# Side-chain swaps in a minibinder against a hydrogenase maturation protease

This site on a hydrogenase maturation protease from Eubacteriales mixes isoleucine, proline and aromatic side chains with glutamate, aspartate and lysine. A binder has to cover nonpolar surface while accommodating nearby charges, which are costly to remove from water.

Target sequence: MNVKIIAIGNPIMMDDGVGISVVKELEEWLIKKEIEIIIGETDMDYCMDYIVDGDFIIIIDATNLGYEPCHVTTCPIRELDDDYRSGYSQHEMSILKGLTLYRKKVEGYFIGIEINTIKYGFELSDILQRGFMCICDNVKEEINKILRGSINA

Starting sequence of the 85-residue minibinder: SAAQRAEYEELLAVAQGRLAKLAESDTAERAAVKELIRLLKKALNGPADDDPELIRQIEKIKKRLVYVIRKKMLGRRFHYKDPDQ

Predicted starting complex, target first:
């Protein structure tokens, strides 16, 4: 089973870049687990060249679901089809549509990181900066939970 | 338009602040930020009417800047598309 992270974010739009920042912080830990990292571009054709049937995908992106900033949400990707009307980002919908269009047979999870501020800016908001290491610890724990559940199932 | 001018003024201020913080060794990002600043100043100091070619150039350099930042942040195990290809 090949585990792949799809990290999404725009680093010139403040908290919209948080997924990229988290993956950068966890990079060495992810490498040690032999997890491949793919940056989700708006051009999904390019990203799809790196996804094959049987891959296990973890999508990491910013959310605006109404939780407190820094809150980490985890759910199976199959449930995003039902939940995209409830405030998951347009980035996840583009990836899911790409997987369907290219007929990729994959399973996986979404990990969302609740934002504070989206506007032009090269840094996370003060709130996300202060909570950044806690976000990373929680994301790491969610990945561990996902991998334990998938391996043991 | 007035909304676009406000957007470009905001982006210009943010880009100028970024350039001031970048290390001299960040040559690719510095180059992209400098070009963004140049194009934004041209748009803001020019005619009030929109210039479609200038708008396209600004959007292109924004995508280039995002690419350069992602490449700088992330290692060789990352897969991303060069927007100039």
């Amino acid at each position: 089973m090949n585990v792949k992270i799809i990290a999404i974010g725009n680093p010139i739009m403040m908290d919209d870049g948080v997924g990229i920042s988290v993956v950068k912080e966890l990079e060495e830990w992810l490498i040690k687990k032999e997890i491949e990292i793919i940056i989700g571009e708006t051009d999904m054709d390019y990203c799809m060249d790196y996804i094959v049937d049987g891959d296990f995908i973890i999508i990491i992106d910013a959310t605006n679901l109404g939780y407190e900033p820094c809150h980490v949400t985890t759910c199976p990707i199959r449930e995003l089809d039902d939940d995209y009307r409830s405030g998951y980002s347009q980035h996840e919908m583009s990836i899911l549509k790409g997987l369907t269009l290219y007929r990729k047979k994959v399973e996986g999870y979404f990990i969302g990181i609740e934002i504070n501020t989206i506007k032009y800016g090269f840094e996370l908001s003060d709130i996300l900066q202060r909570g950044f290491m806690c976000i990373c610890d929680n994301v790491k724990e969610e990945i561990n939970k996902i991998l334990r559940g998938s391996i043991n199932a | 338009s007035a909304a676009q001018r406000a957007e470009y003024e905001e982006l210009l201020a943010v880009a100028q602040g970024r350039l001031a913080k970048l290390a001299e060794s960040d040559t690719a990002e510095r180059a992209a930020v400098k070009e963004l600043i140049r194009l934004l100043k041209k748009a803001l100091n020019g005619p009030a009417d929109d210039d479609p070619e200038l708008i396209r150039q600004i959007e292109k350099i924004k995508k280039r800047l995002v690419y350069v930042i992602r490449k700088k942040m992330l290692g060789r195990r990352f897969h991303y598309k060069d927007p100039d290809q």

All structures and outcomes were computed, and none was measured in a laboratory.

In the starting model, binder helix 1 lay against target Tyr120 and Phe122, and helix 3 ran across target Pro11, Ile12, Ile20 and Ile39. The binder's following loop and strand reached target Ile31, the strand around Ile38, and Tyr46. Each swap was made in the binder's running best, initially the starting design, and compared with it.

## Phe78→Ala

The Phe78→Ala variant ranked higher and became the running best. In the binder's loop, phenylalanine had touched target Ile39, whereas alanine touched both Ile37 and Ile39. Binder His79 also gained a backbone-to-backbone hydrogen bond with target Ile37, and binder Leu74 reached target Val23. Removing the bulky ring may have let the binder's strand pair more closely with the target's.

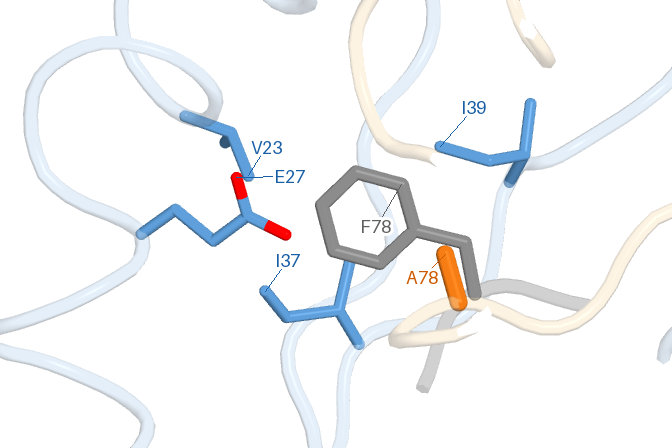
Binder Phe78→Ala is shown with the old side chain in gray, the new one in orange, and target Val23, Glu27, Ile37 and Ile39 in blue. Here and below, any dashes link polar atoms that lie close in one sampled model; the text goes by what most predictions agree on, which may be fewer bonds.

## Ile69→Ser

With Ile69→Ser, the modelled interaction got much weaker, and the swap was dropped. Isoleucine had extended from helix 3 to target Pro11 and Phe122, while serine reached only Pro11. A small polar side chain probably left this nonpolar patch poorly covered, and a new contact between binder Leu74 and target Ile20 did not compensate.

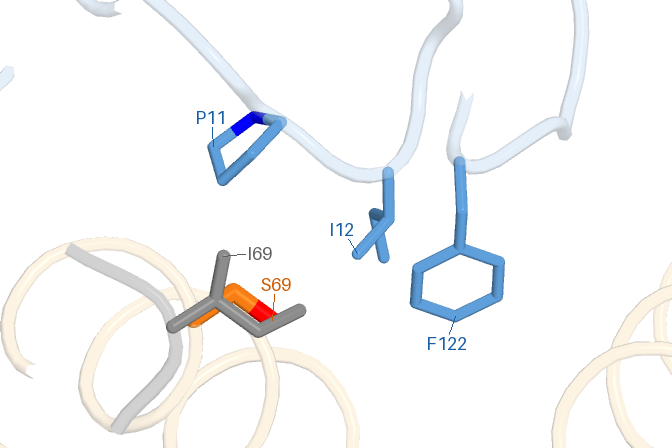
Binder Ile69→Ser is shown with target Pro11, Ile12 and Phe122.

## Leu11→Pro

Leu11→Pro was predicted to be highly deleterious and was not kept. Like leucine, proline touched target Tyr120, but binder Glu7 and Glu10 lost their contacts with that tyrosine, including the Glu7 hydrogen bond. Glu10 instead formed a salt bridge with target Lys119. Proline lacks the amide hydrogen used in helical hydrogen bonding, so it may have distorted helix 1 and displaced its neighbors.

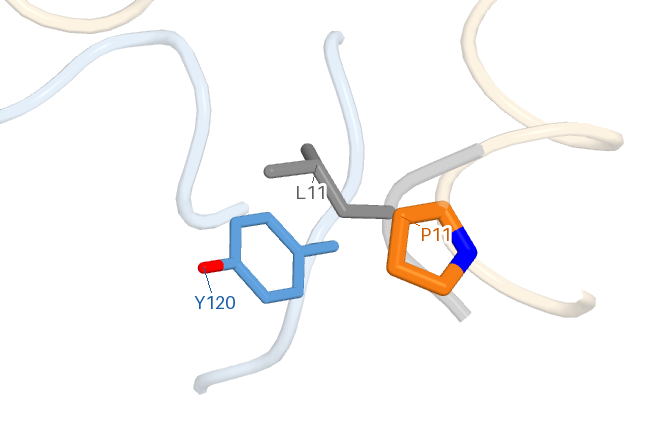
Binder Leu11→Pro is shown beside target Tyr120.

## Arg70→Thr

The Arg70→Thr swap was predicted to be neutral, leaving the running best unchanged. From helix 3, arginine had hydrogen-bonded to the backbone of target Gly9, formed a salt bridge with Glu41, and rested against Pro11 and Ile39. Threonine retained only Pro11 and added target Ile20. The arginine's polar contacts may have offered little net benefit once the cost of shedding water was paid.

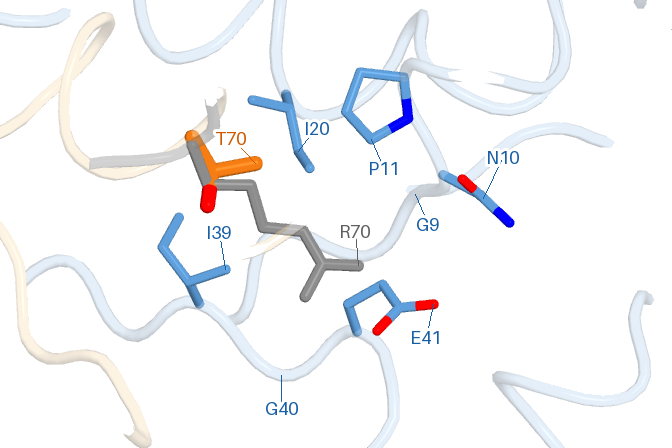
Binder Arg70→Thr is shown among target residues including Gly9, Pro11, Ile20, Ile39 and Glu41.

## Arg70→Ile

Arg70→Ile made the modelled interaction stronger and was carried forward. Isoleucine gave up the arginine's bonds to target Gly9 and Glu41, kept Pro11 and Ile39, and added Ile20. Elsewhere, binder His79 lost its hydrogen bond and packing with target Glu36. Threonine had also reached Ile20 without improving the ranking, which suggests that the advantage lay in a larger, wholly nonpolar side chain that could hold Ile39 as well.

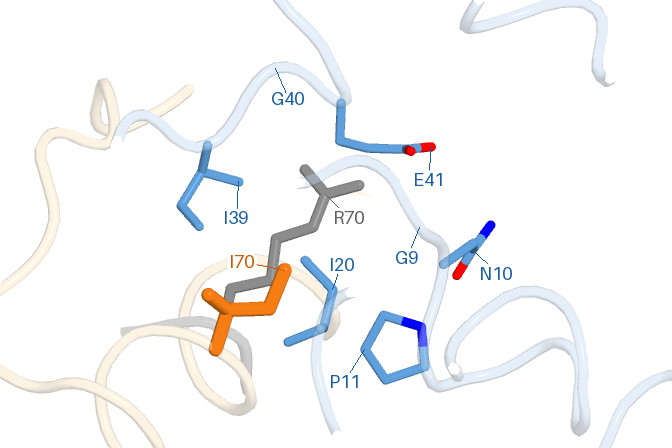
Binder Arg70→Ile is shown among target residues including Gly9, Pro11, Ile20, Ile39 and Glu41.

## Arg77→Lys

The Arg77→Lys variant ranked about level with the running best and was not adopted. The loop arginine had lain against target Glu27 and Ile31, with salt bridges to Glu27 and Glu28. Lysine kept only Ile31, and binder Met73 lost its backbone hydrogen bond to target Lys24. These polar interactions apparently contributed little, perhaps because water competed for them.

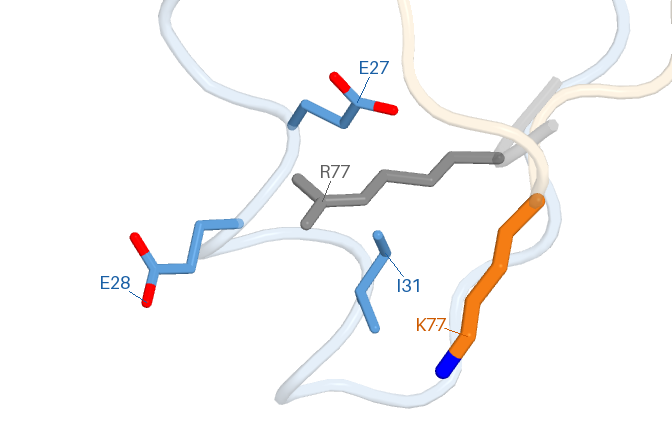
Binder Arg77→Lys is shown with target Glu27, Glu28 and Ile31.

## Leu11→Lys

Leu11→Lys ranked far lower and was discarded. Leucine had rested against target Tyr120, but the variant could not be placed reliably on the target, so its contacts are unknown. A charge may be poorly tolerated in this nonpolar contact. Together with the proline result, this suggested a need for a hydrophobic residue that also suits a helix.

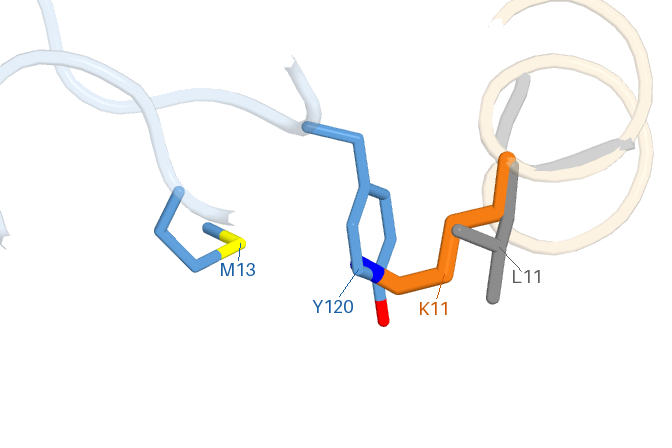
The binder's Leu11→Lys variant is laid onto the earlier design's pose beside target Met13 and Tyr120.

## Arg77→Asn

Arg77→Asn was predicted to be harmless, though it did not displace the running best. Asparagine preserved the packing against target Glu27 and Ile31, and a hydrogen bond to Glu27 replaced the salt bridges. With lysine and uncharged asparagine both tolerated, this loop position did not seem to depend on charge pairing.

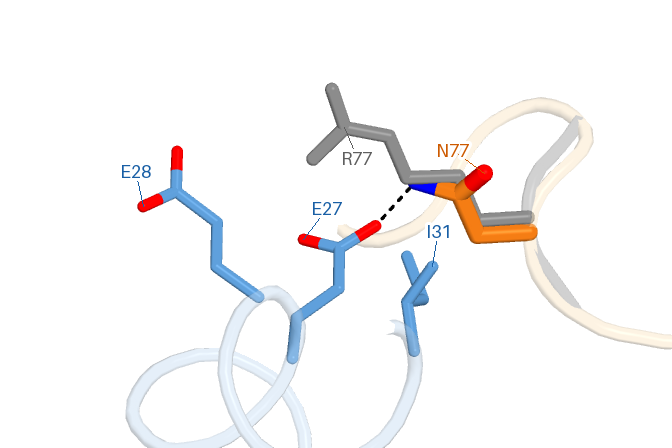
Binder Arg77→Asn is shown with target Glu27, Glu28 and Ile31.

## Glu7→Tyr

The modelled interaction got weaker with Glu7→Tyr, so glutamate stayed. On helix 1, it had both hydrogen-bonded to and packed against target Tyr120, whereas the new tyrosine only grazed that residue. The swap probably removed a well-placed hydrogen-bond acceptor without bringing the aromatic rings into useful contact.

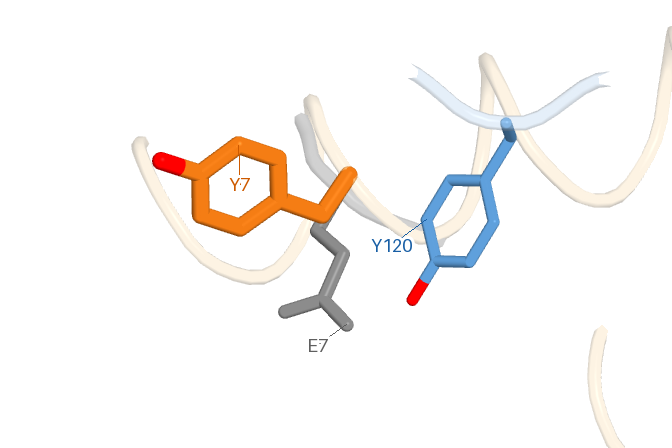
Binder Glu7→Tyr is shown beside target Tyr120.

## Tyr80→Met

Tyr80→Met left the ranking essentially unchanged and was not retained. Both side chains reached from the binder's strand to target Ile39. The variant added a backbone hydrogen bond from Met80 to target Tyr46, while binder Leu74 lost touch with target Ile39. These changes may have offset each other, and the aromatic ring appeared dispensable.

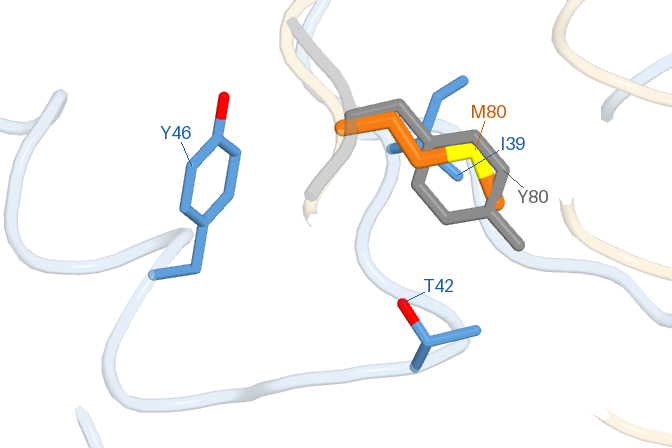
Binder Tyr80→Met is shown with target Ile39, Thr42 and Tyr46.

## Met73→Leu

The prediction for Met73→Leu was neutral, and methionine remained in helix 3. Leucine kept the packing and backbone hydrogen bond with target Lys24 but no longer reached target Ile20. That loss may have mattered little because binder Ile70 also touched Ile20 in the running best.

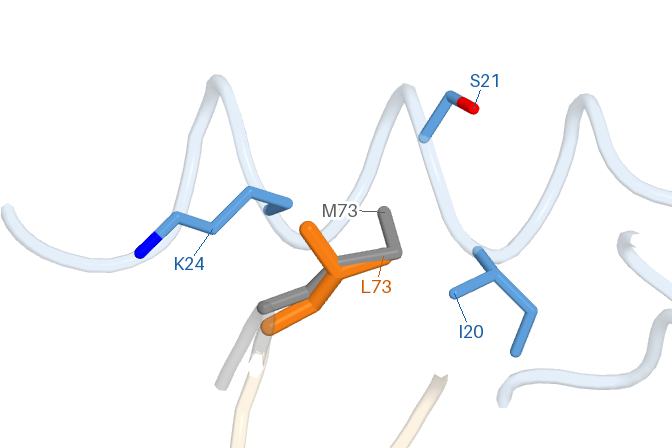
Binder Met73→Leu is shown with target Ile20, Ser21 and Lys24.

## Lys41→Glu

Lys41→Glu had no clear effect on the modelled interaction and was set aside. This position lay on helix 2, where neither side chain made lasting contact with the target. The result was consistent with a charge reversal outside the interface.

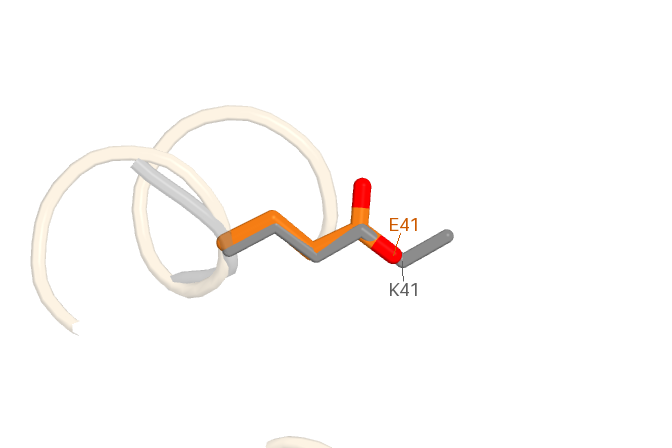
Binder Lys41→Glu is shown with no target residue near enough to be drawn.

## Val14→Ala

The Val14→Ala variant ranked about the same, so the running best kept valine. Despite its smaller size, alanine on helix 1 still touched target Tyr120 and Phe122, and binder Glu10 gained a hydrogen bond to the Tyr120 backbone. A methyl group may have been enough here, although the new bond could have masked a small packing loss.

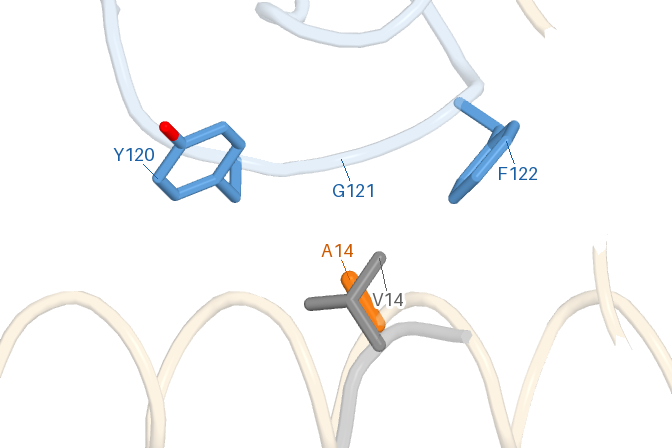
Binder Val14→Ala is shown with target Tyr120, Gly121 and Phe122.

## Leu74→Phe

Leu74→Phe was predicted to be beneficial and joined the running best. Leucine on helix 3 had contacted target Val23, Lys24, Glu27 and Ile39, and phenylalanine kept these while extending to Ile20. The larger ring plausibly filled the space between the target's helix and strand more completely.

Neighboring contacts also shifted, so the gain may not have come from ring packing alone. Binder Val66 and Ile70 reached target Glu41, while Ile70 left target Pro11 and Ile20. Binder Lys81 lost contact with target Asp43, and binder Arg77 came near the like charge of target Lys24.

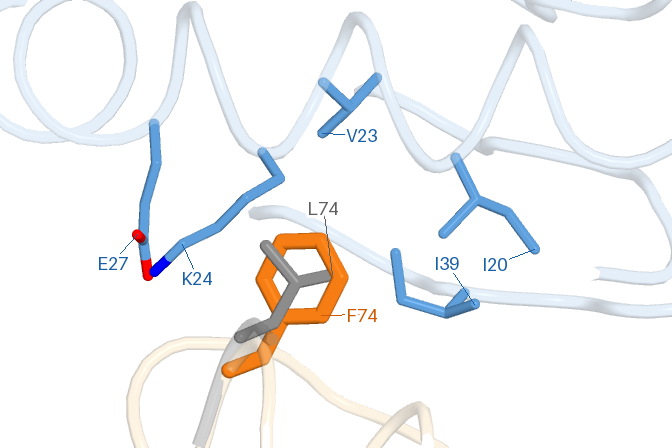
Binder Leu74→Phe is shown with target Ile20, Val23, Lys24, Glu27 and Ile39.

## Lys81→Glu

The Lys81→Glu swap was predicted to be harmless but was not carried forward. Glutamate on the binder's strand touched target Tyr46, as lysine had, while bringing a negative charge near target Asp43. Binder Ile70 also lost contact with target Glu41. Any repulsion was not evident in the ranking, possibly because water screened the charges.

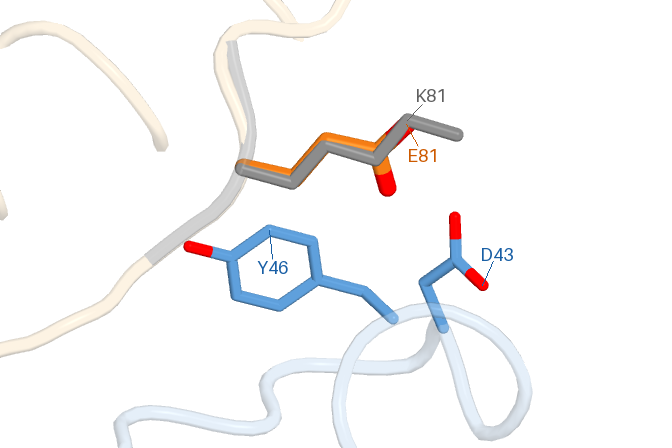
Binder Lys81→Glu is shown with target Asp43 and Tyr46.

## Leu65→Gly

Leu65→Gly greatly weakened the modelled interaction and was rejected. Leucine on helix 3 had packed against target Ile12 and Phe122. With glycine, the binder shifted on the target, and this position only brushed target Glu41 and Thr42. Binder Lys62 lost its packing with target Tyr120, as did binder Val66 with target Pro11 and Glu41.

New helix 1 contacts, including a salt bridge from binder Lys21 to target Glu123, did not make up the difference. The swap probably removed a hydrophobic anchor, and flexible glycine may also have loosened the helix.

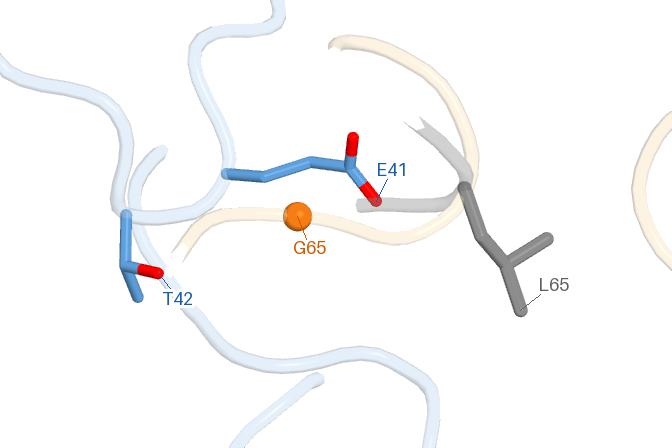
Binder Leu65→Gly is shown with the old binder laid onto the new pose beside target Glu41 and Thr42.

## The final design

The best design overall combined Phe78→Ala, Arg70→Ile and Leu74→Phe. It ranked far higher than the start, and its interface was predicted with confidence.

Final sequence: SAAQRAEYEELLAVAQGRLAKLAESDTAERAAVKELIRLLKKALNGPADDDPELIRQIEKIKKRLVYVIIKKMFGRRAHYKDPDQ

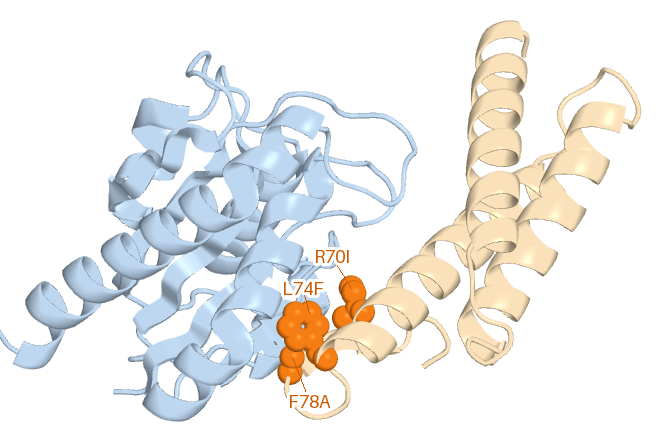
The final complex is shown with the target in pale blue, the binder in pale orange, and the side chains that differ from the start as orange spheres.

## What the target wants from a binder

The predictions favor hydrophobic cover of target Pro11, Ile12, Tyr120 and Phe122, supplied by binder Leu11, Leu65 and Ile69. Beside these anchors, they prefer glutamate to tyrosine at binder position 7, probably for its hydrogen bond to target Tyr120. Toward target Ile20 and Ile39, they favor substantial nonpolar side chains, with isoleucine at binder position 70 and phenylalanine at 74. At binder position 78 they favor a small residue, which appears to leave room for backbone pairing with the target's strand.

Binder positions 14, 41, 73, 77, 80 and 81 tolerated the swaps tried, and the salt bridges from positions 70 and 77 could be lost without a predicted penalty. The changes to avoid are proline or lysine at position 11, glycine at 65 and serine at 69, all of which replaced a large aliphatic side chain on an interface helix and sharply weakened the modelled interaction.